The target is a DUF3077 domain-containing protein from Pseudomonas.

Target sequence: MHPENSKTKTAAQLPALTPIAFGSCEPDTPHLFSIRDEASLDHGLELAAALSEGIYQLSSRVADDVNCNDPVNRNELRALAFLAETVASLTFGARIALVKAGGAQ

Starting nanobody, numbered sequentially along the chain: QVQLAETGGGLVQPGGARTLSCAASESLYNLAIMGWYRQAPGKPRELVAEIYNTGTTNYGDSLKGRFTISRDNAANTVNLQMNNLAPEDTALYYCNAIKQPFSDYSEYWGQGTQVTVSS

This is the structural model for those sequences.
């Protein structure tokens, strides 16, 4: 008896992330990044979780700077915005992929 | 205010071809996915075709090779070329669009356009 357990069939057969583009610096400009075809859903969610922790740490540092009247670094804010967009794109790509896999039945 | 406007439906003879078009209003931007679904009387709604903002396409299983989806990002439109139509393709065809995520309700549907393939 091997890992293709019929009771958890869906968990053993995760779809790939939905390949969407993101990372547009200006309205009406081409996106700079995309989720590639056949990207692992599990790895995408793992990355989203790691980036969410990075967002927490950077935003906490920005809040400390404000509380101490230290200057806020504009590039830290830009990094936070990009990290958030990346997390949103990864989680959106995962959600759409899972919905399609479930809805196909 | 119309968000998605479908055109191109109508009566078609078997073996014929037809192009459906869907225009998204200018207020809809950052559409990650656009596509077409259809529903025949007494049947569940099914995916016909969809196209992502990467250009990647996905087609419903029953439509192999007969239908082609394309997207014009500048015009904010999506087109469905349907070839070799058969009576089983008779259905109400709906345009669908899904925005990039950033906290809005992000899914939109057109009112549908009827395609009827006469037998």

Nothing here was measured: all structures and effects on binding are a model's predictions.

## Mutant 1: S103A/D104G

Neither S103 nor D104, in the binder's CDR3, has a steady target contact. With S103A/D104G in place, the target is predicted to be engaged better than by the starting design, and this mutant becomes the baseline.

The new residues make no steady contact either, but in CDR1, S27 now packs against target D28, and Y29 against target T29 and P30. Removing a charge or loosening CDR3 may let the binder settle differently.

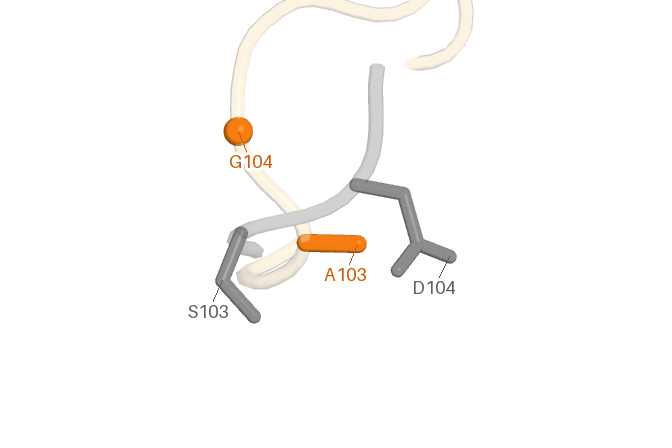
S103A/D104G, with no target residue near enough to draw; close-ups show old side chains in gray, new ones in orange and target residues in blue. These views use one predicted model apiece and draw its polar contacts as dashes; the text counts only contacts that most of the models share.

## Mutant 2: F102G/Y105W

In CDR3, F102 rests on target A84, E85 and A88, while Y105 grazes target F92 and R95. Carrying F102G/Y105W, the binder forms a predicted interaction that roughly matches the baseline's, and the edits are not kept.

Neither new residue holds a steady contact, which suggests that the F102 packing is dispensable.

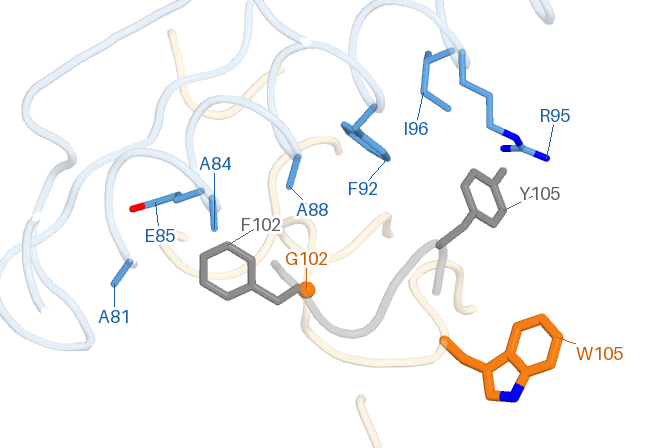
F102G/Y105W with target A84, E85, A88, F92 and R95.

## Mutant 3: Y52F/F102G

Y52 in CDR2 lies against target T18 and P19, and F102 against target A84, E85 and A88. Put simply, Y52F/F102G is predicted to make this binder stick less tightly, so the baseline stands.

F52 keeps the ring's packing, while G102 loses contact. Since mutant 2 tolerates F102G, the missing tyrosine hydroxyl is the likelier cost.

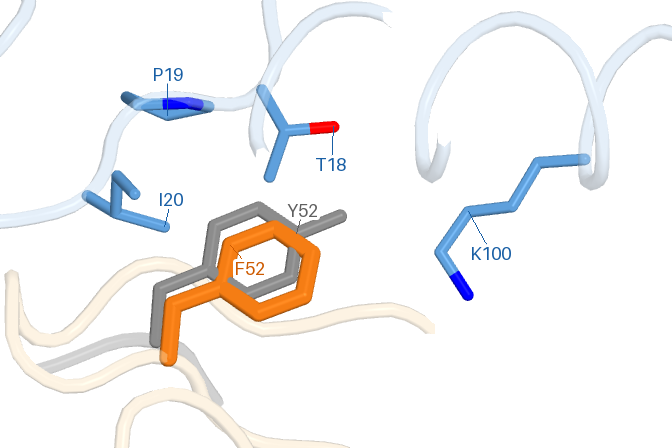
Y52F with target T18, P19, I20 and K100.

## Mutant 4: Y52F/Y105W

Y52 packs against target T18 and P19, and Y105 brushes target F92 and R95. Predicted engagement by the Y52F/Y105W variant wanes sharply, and it is discarded.

The model cannot place this binder reliably, so there are no contacts to read. Y52F is shared with mutant 3, again casting suspicion on the lost hydroxyl.

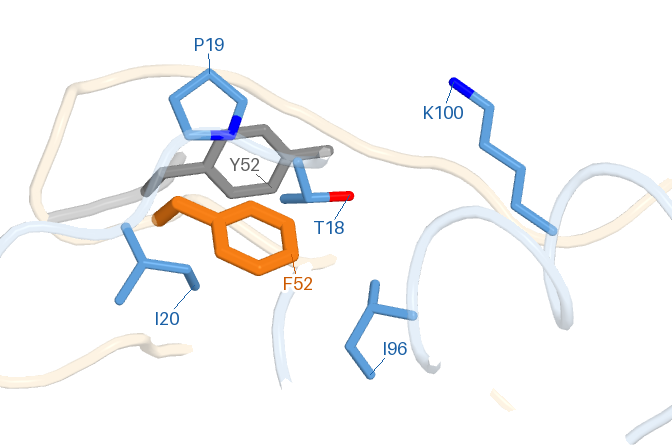
Y52F with target T18, P19, I20, I96 and K100.

## Mutant 5: T54I/I98Y

T54 in CDR2 hydrogen-bonds to the backbone of target P19 and nestles against P19, I20 and A21 of that loop. I98 in CDR3 touches target F92. With T54I/I98Y in place, the target is predicted to be engaged far worse than by the baseline, which stays.

No dependable binding mode emerges. Isoleucine has no hydroxyl to offer the target backbone, and tyrosine may crowd target F92; either could be responsible.

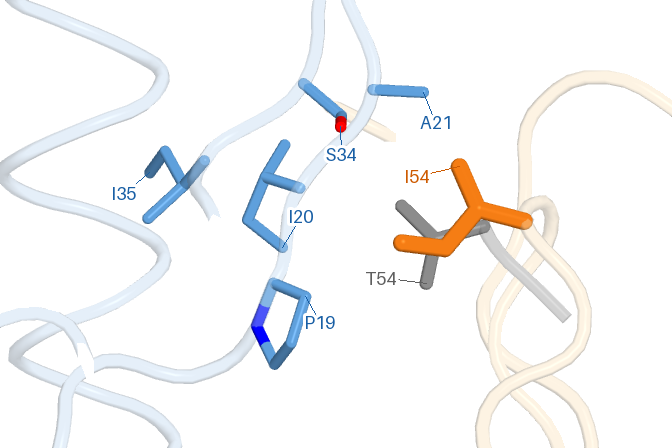
T54I with target P19, I20, A21, S34 and I35.

## Mutant 6: M34L/F102G

M34 in CDR1 has no steady target contact, and F102 covers target A84, E85 and A88. Carrying M34L/F102G, the binder forms a predicted interaction about equal to the baseline's, and the pair is not adopted.

L34 stays out of the interface and G102 only skims target A88. Again, the phenyl ring seems to add little.

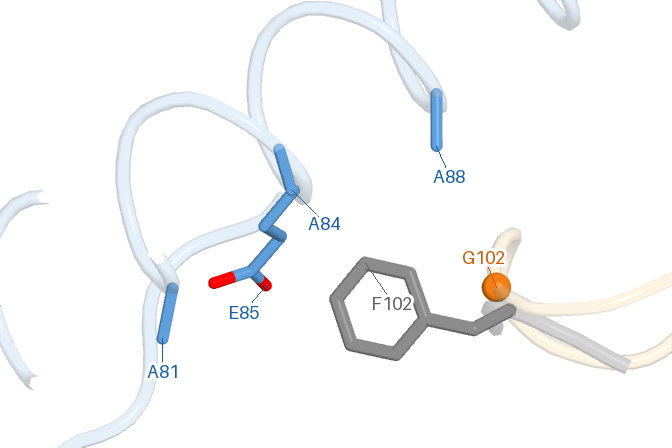
F102G with target A81, A84, E85 and A88.

## Mutant 7: N53I/Y105K

N53 in CDR2 packs against target A21 and hydrogen-bonds to its backbone, while Y105 lightly touches target F92 and R95. N53I/Y105K is predicted to make this binder stick far less tightly, and is dropped.

The binder's placement becomes uncertain. Isoleucine lacks the amide suited to an exposed backbone, and lysine could be repelled by target R95.

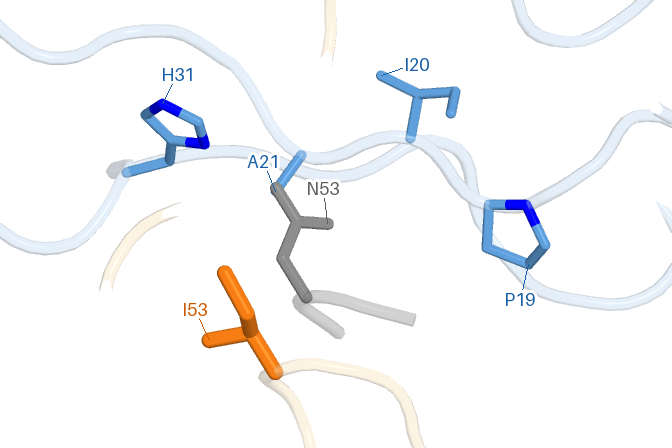
N53I with target P19, I20, A21 and H31.

## Mutant 8: N30S/N53H

N30 in CDR1 hydrogen-bonds to target D28, and N53 to the backbone of target A21. Predicted engagement by the N30S/N53H variant falls steeply, leaving the baseline in place.

Again the model finds no trustworthy arrangement. Histidine can hydrogen-bond, but its ring may not fit where asparagine does; the shortened residue 30 could also contribute.

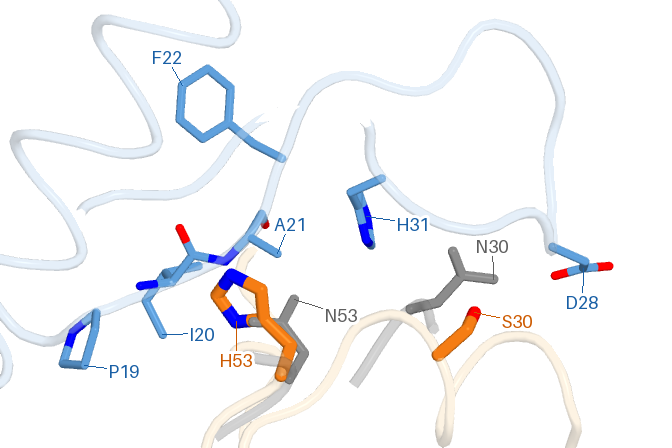
N30S/N53H laid onto the earlier design's pose, with target P19, I20, A21, F22, D28 and H31.

## Mutant 9: N30S/M34I

N30 hydrogen-bonds to target D28, and M34 has no regular partner on the target. With N30S/M34I in place, the target is predicted to be engaged about as well as by the baseline, which is retained.

Neither S30 nor I34 makes a steady contact. The bond to target D28 therefore looks expendable, pointing to N53H as the main problem in mutant 8.

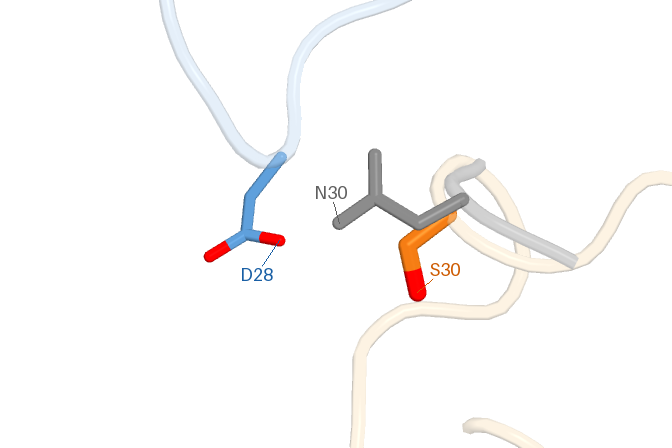
N30S with target D28.

## Mutant 10: P101R/Y105W

In the baseline, P101 of CDR3 has no steady target contact, and Y105 only grazes target F92 and R95. Carrying P101R/Y105W, the binder forms a stronger predicted interaction and becomes the new baseline.

R101 makes no steady contact, but W105 packs against F92, R95 and I96 of the target helix. Binder I98 gains target I96, while binder I33 loses its packing on target F92 and I96. The broad indole suits this largely hydrophobic surface. It finds no such seat in mutant 2, so replacing the rigid proline may help it get there.

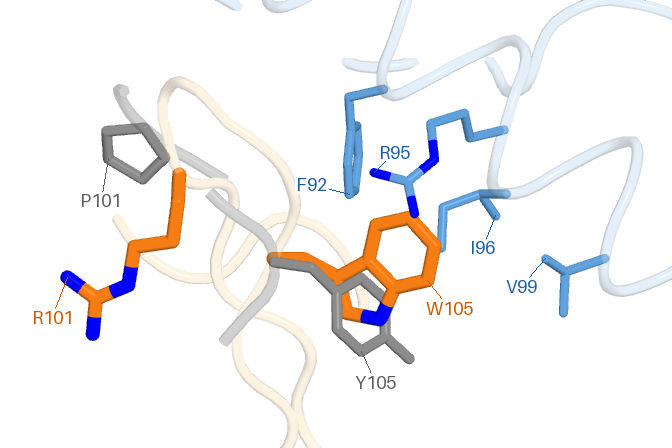
P101R/Y105W with target F92, R95, I96 and V99.

## Mutant 11: Y29V/F102W

Y29 lies along target D28, T29 and P30, and F102 now rests on target A84 and A88. Put simply, Y29V/F102W is predicted to loosen the binder's hold, and is not kept.

V29 loses contact, and W102 touches only target A84. Binder S27 leaves target D28, and the hydrogen bonds from binder T54 to target P19 and binder Q100 to target S89 disappear. Valine may be too short, or tryptophan may nudge the binder out of position.

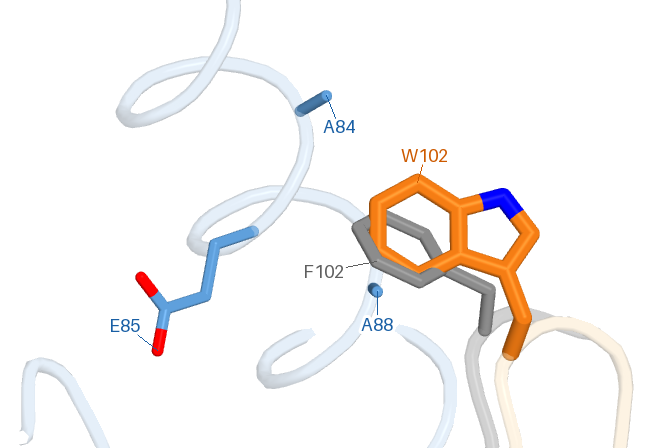
F102W with target A84, E85 and A88.

## Mutant 12: T56K/W105G

T56 in CDR2 touches target P19 and hydrogen-bonds to target D37, while W105 covers target F92, R95 and I96. Predicted engagement by the T56K/W105G variant wanes, so the baseline stands.

K56 keeps the P19 contact and forms a salt bridge with target D37, but G105 scarcely reaches the helix. Binder I33 replaces I98 against target I96. Losing the indole probably outweighs any benefit from the charge pair.

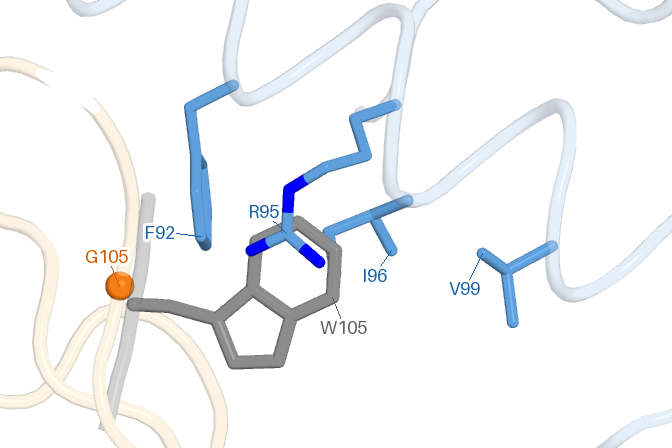
W105G with target F92, R95, I96 and V99.

## Mutant 13: M34L/F102G

The edits of mutant 6 return, now alongside R101 and W105. M34 has no steady target contact, and F102 packs against target A84 and A88. With M34L/F102G in place, the target is predicted to be engaged better, and this mutant becomes the baseline.

L34 remains out of contact and G102 just brushes target A88 and F92. However, binder A103 now packs against target T91, and its backbone hydrogen-bonds to target R95. Glycine plausibly lets this version of CDR3 settle closer to the helix. The same edits can thus be neutral in one background and useful in another.

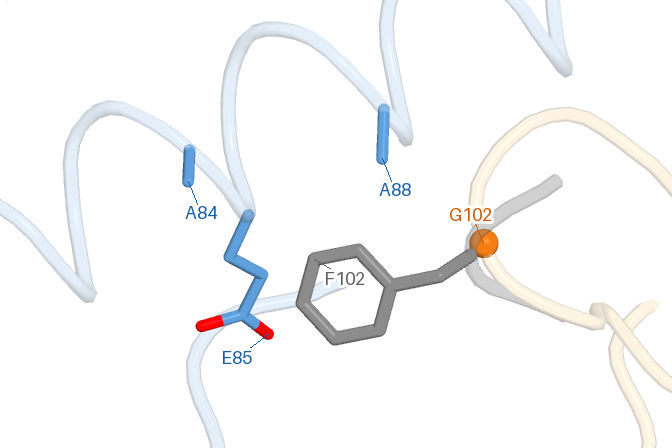
F102G with target A84, E85 and A88.

## Mutant 14: N53R/A103K

N53 hydrogen-bonds to the backbone of target A21, and A103 sits against target T91, its backbone bonded to target R95. Carrying N53R/A103K, the binder forms a far weaker predicted interaction, and the edits are dropped.

No reliable pose results. Arginine may be too long for the asparagine's site, and lysine brings bulk and like charge toward target R95.

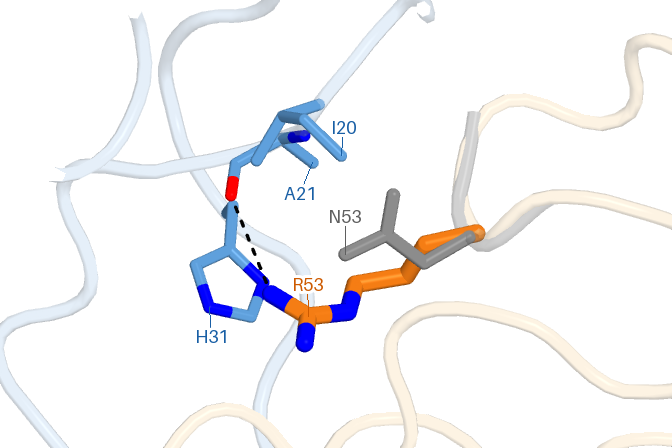
N53R with target I20, A21 and H31.

## Mutant 15: S27A/I33L

In CDR1, S27 packs against target D28, and I33 lightly touches target T18 and I96. S27A/I33L is predicted to make this binder stick far less tightly, so the baseline stays.

A27 loses contact, and L33 merely grazes target K100. These small changes do not explain so large a drop, though the β-branched isoleucine might support the neighboring loops.

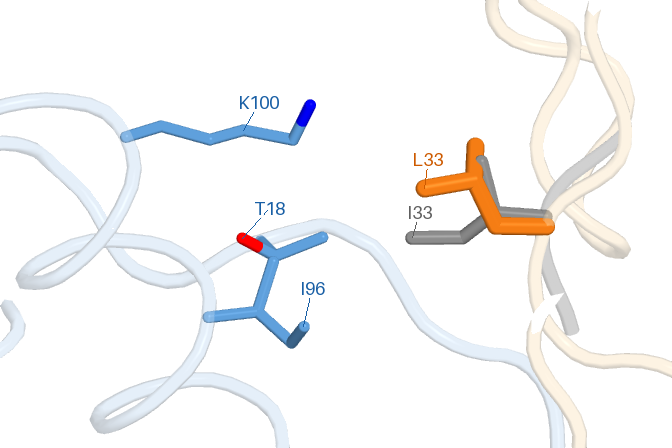
I33L with target T18, I96 and K100.

## Mutant 16: S27N/Y29L

S27 touches target D28, and Y29 spans target D28, T29 and P30. Predicted engagement by the S27N/Y29L variant persists essentially unchanged, and the edits are not adopted.

N27 still meets target D28, and L29 keeps target D28 and T29 but not P30. Leucine apparently reaches far enough to stand in for the ring, unlike valine in mutant 11.

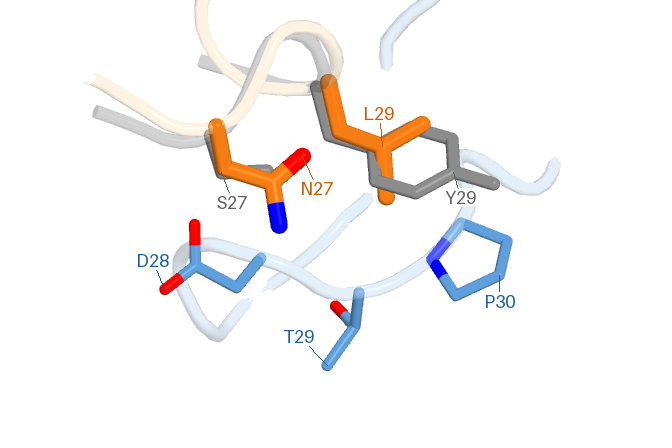
S27N/Y29L with target D28, T29 and P30.

## Mutant 17: S27R/W105Q

S27 rests on target D28, and W105 now covers target F92, R95, I96 and V99. With S27R/W105Q in place, the target is predicted to be engaged worse than by the baseline, which is retained.

R27 packs against target D28 without forming a salt bridge. Q105 touches and hydrogen-bonds to target R95 but leaves the hydrophobic residues. As in mutant 12, a new polar contact seems a poor exchange for the indole.

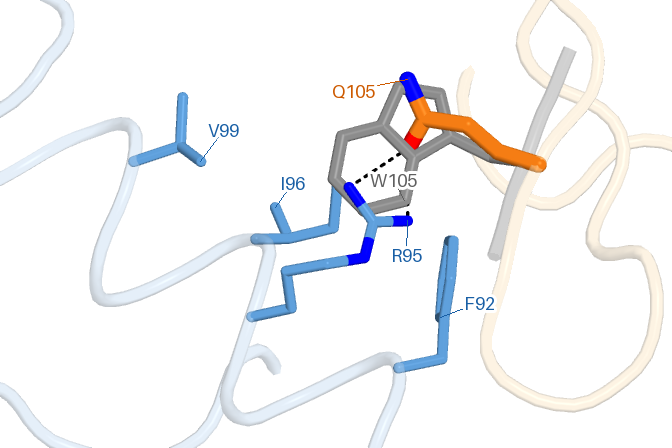
W105Q with target F92, R95, I96 and V99.

## Mutant 18: S27F/T56I

S27 contacts target D28, while T56 touches target P19 and hydrogen-bonds to target D37. Carrying S27F/T56I, the binder forms a predicted interaction that about matches the baseline's, and the pair is not kept.

F27 packs against target D28, and I56 against target P19 and D37 without the hydrogen bond. Binder T54 loses its packing on target P19. Both edited positions appear to accept hydrophobic side chains.

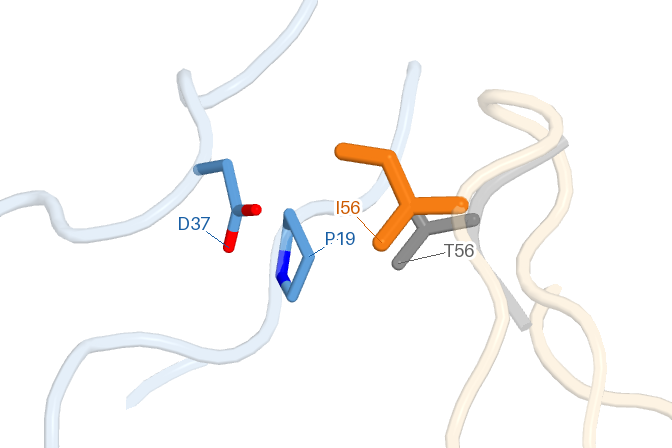
T56I with target P19 and D37.

## What the predictions favor

The best design is mutant 13, carrying M34L/P101R/F102G/S103A/D104G/Y105W. It is predicted to bind far better than the start, with moderate confidence in the modelled interface.

Final sequence: QVQLAETGGGLVQPGGARTLSCAASESLYNLAILGWYRQAPGKPRELVAEIYNTGTTNYGDSLKGRFTISRDNAANTVNLQMNNLAPEDTALYYCNAIKQRGAGWSEYWGQGTQVTVSS

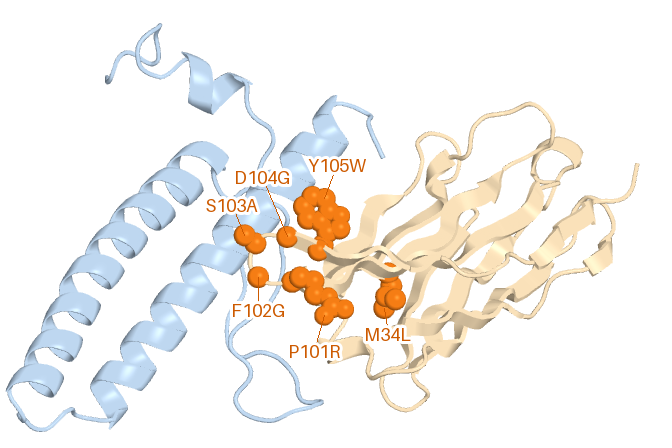
The whole final complex, with the target pale blue, the binder pale orange and side chains that differ from the start as orange spheres.

Against the target helix, the predictions favor a large aromatic, W105, over target F92, R95, I96 and V99, with small residues at binder positions 102 to 104 and A103 close to target T91 and R95. Binder A32, I98 and Q100 also pack around target F92, and Q100 hydrogen-bonds to target S89.

Along target T18 to A21, they favor keeping the polar CDR2 residues. N53 and T54 hydrogen-bond to the target backbone, while Y52 packs against the loop and, in the final design, hydrogen-bonds to target K100, which also forms a salt bridge with binder E50. Binder positions 27, 30 and 56 look more forgiving, and position 29 seems to need the reach of tyrosine or leucine.

The predictions disfavor replacing binder Y52, N53 or W105, and give reason for caution with T54I, I98Y, Y29V, F102W, A103K and S27A/I33L. Because every edit came in a pair, these assignments to single positions remain inferences.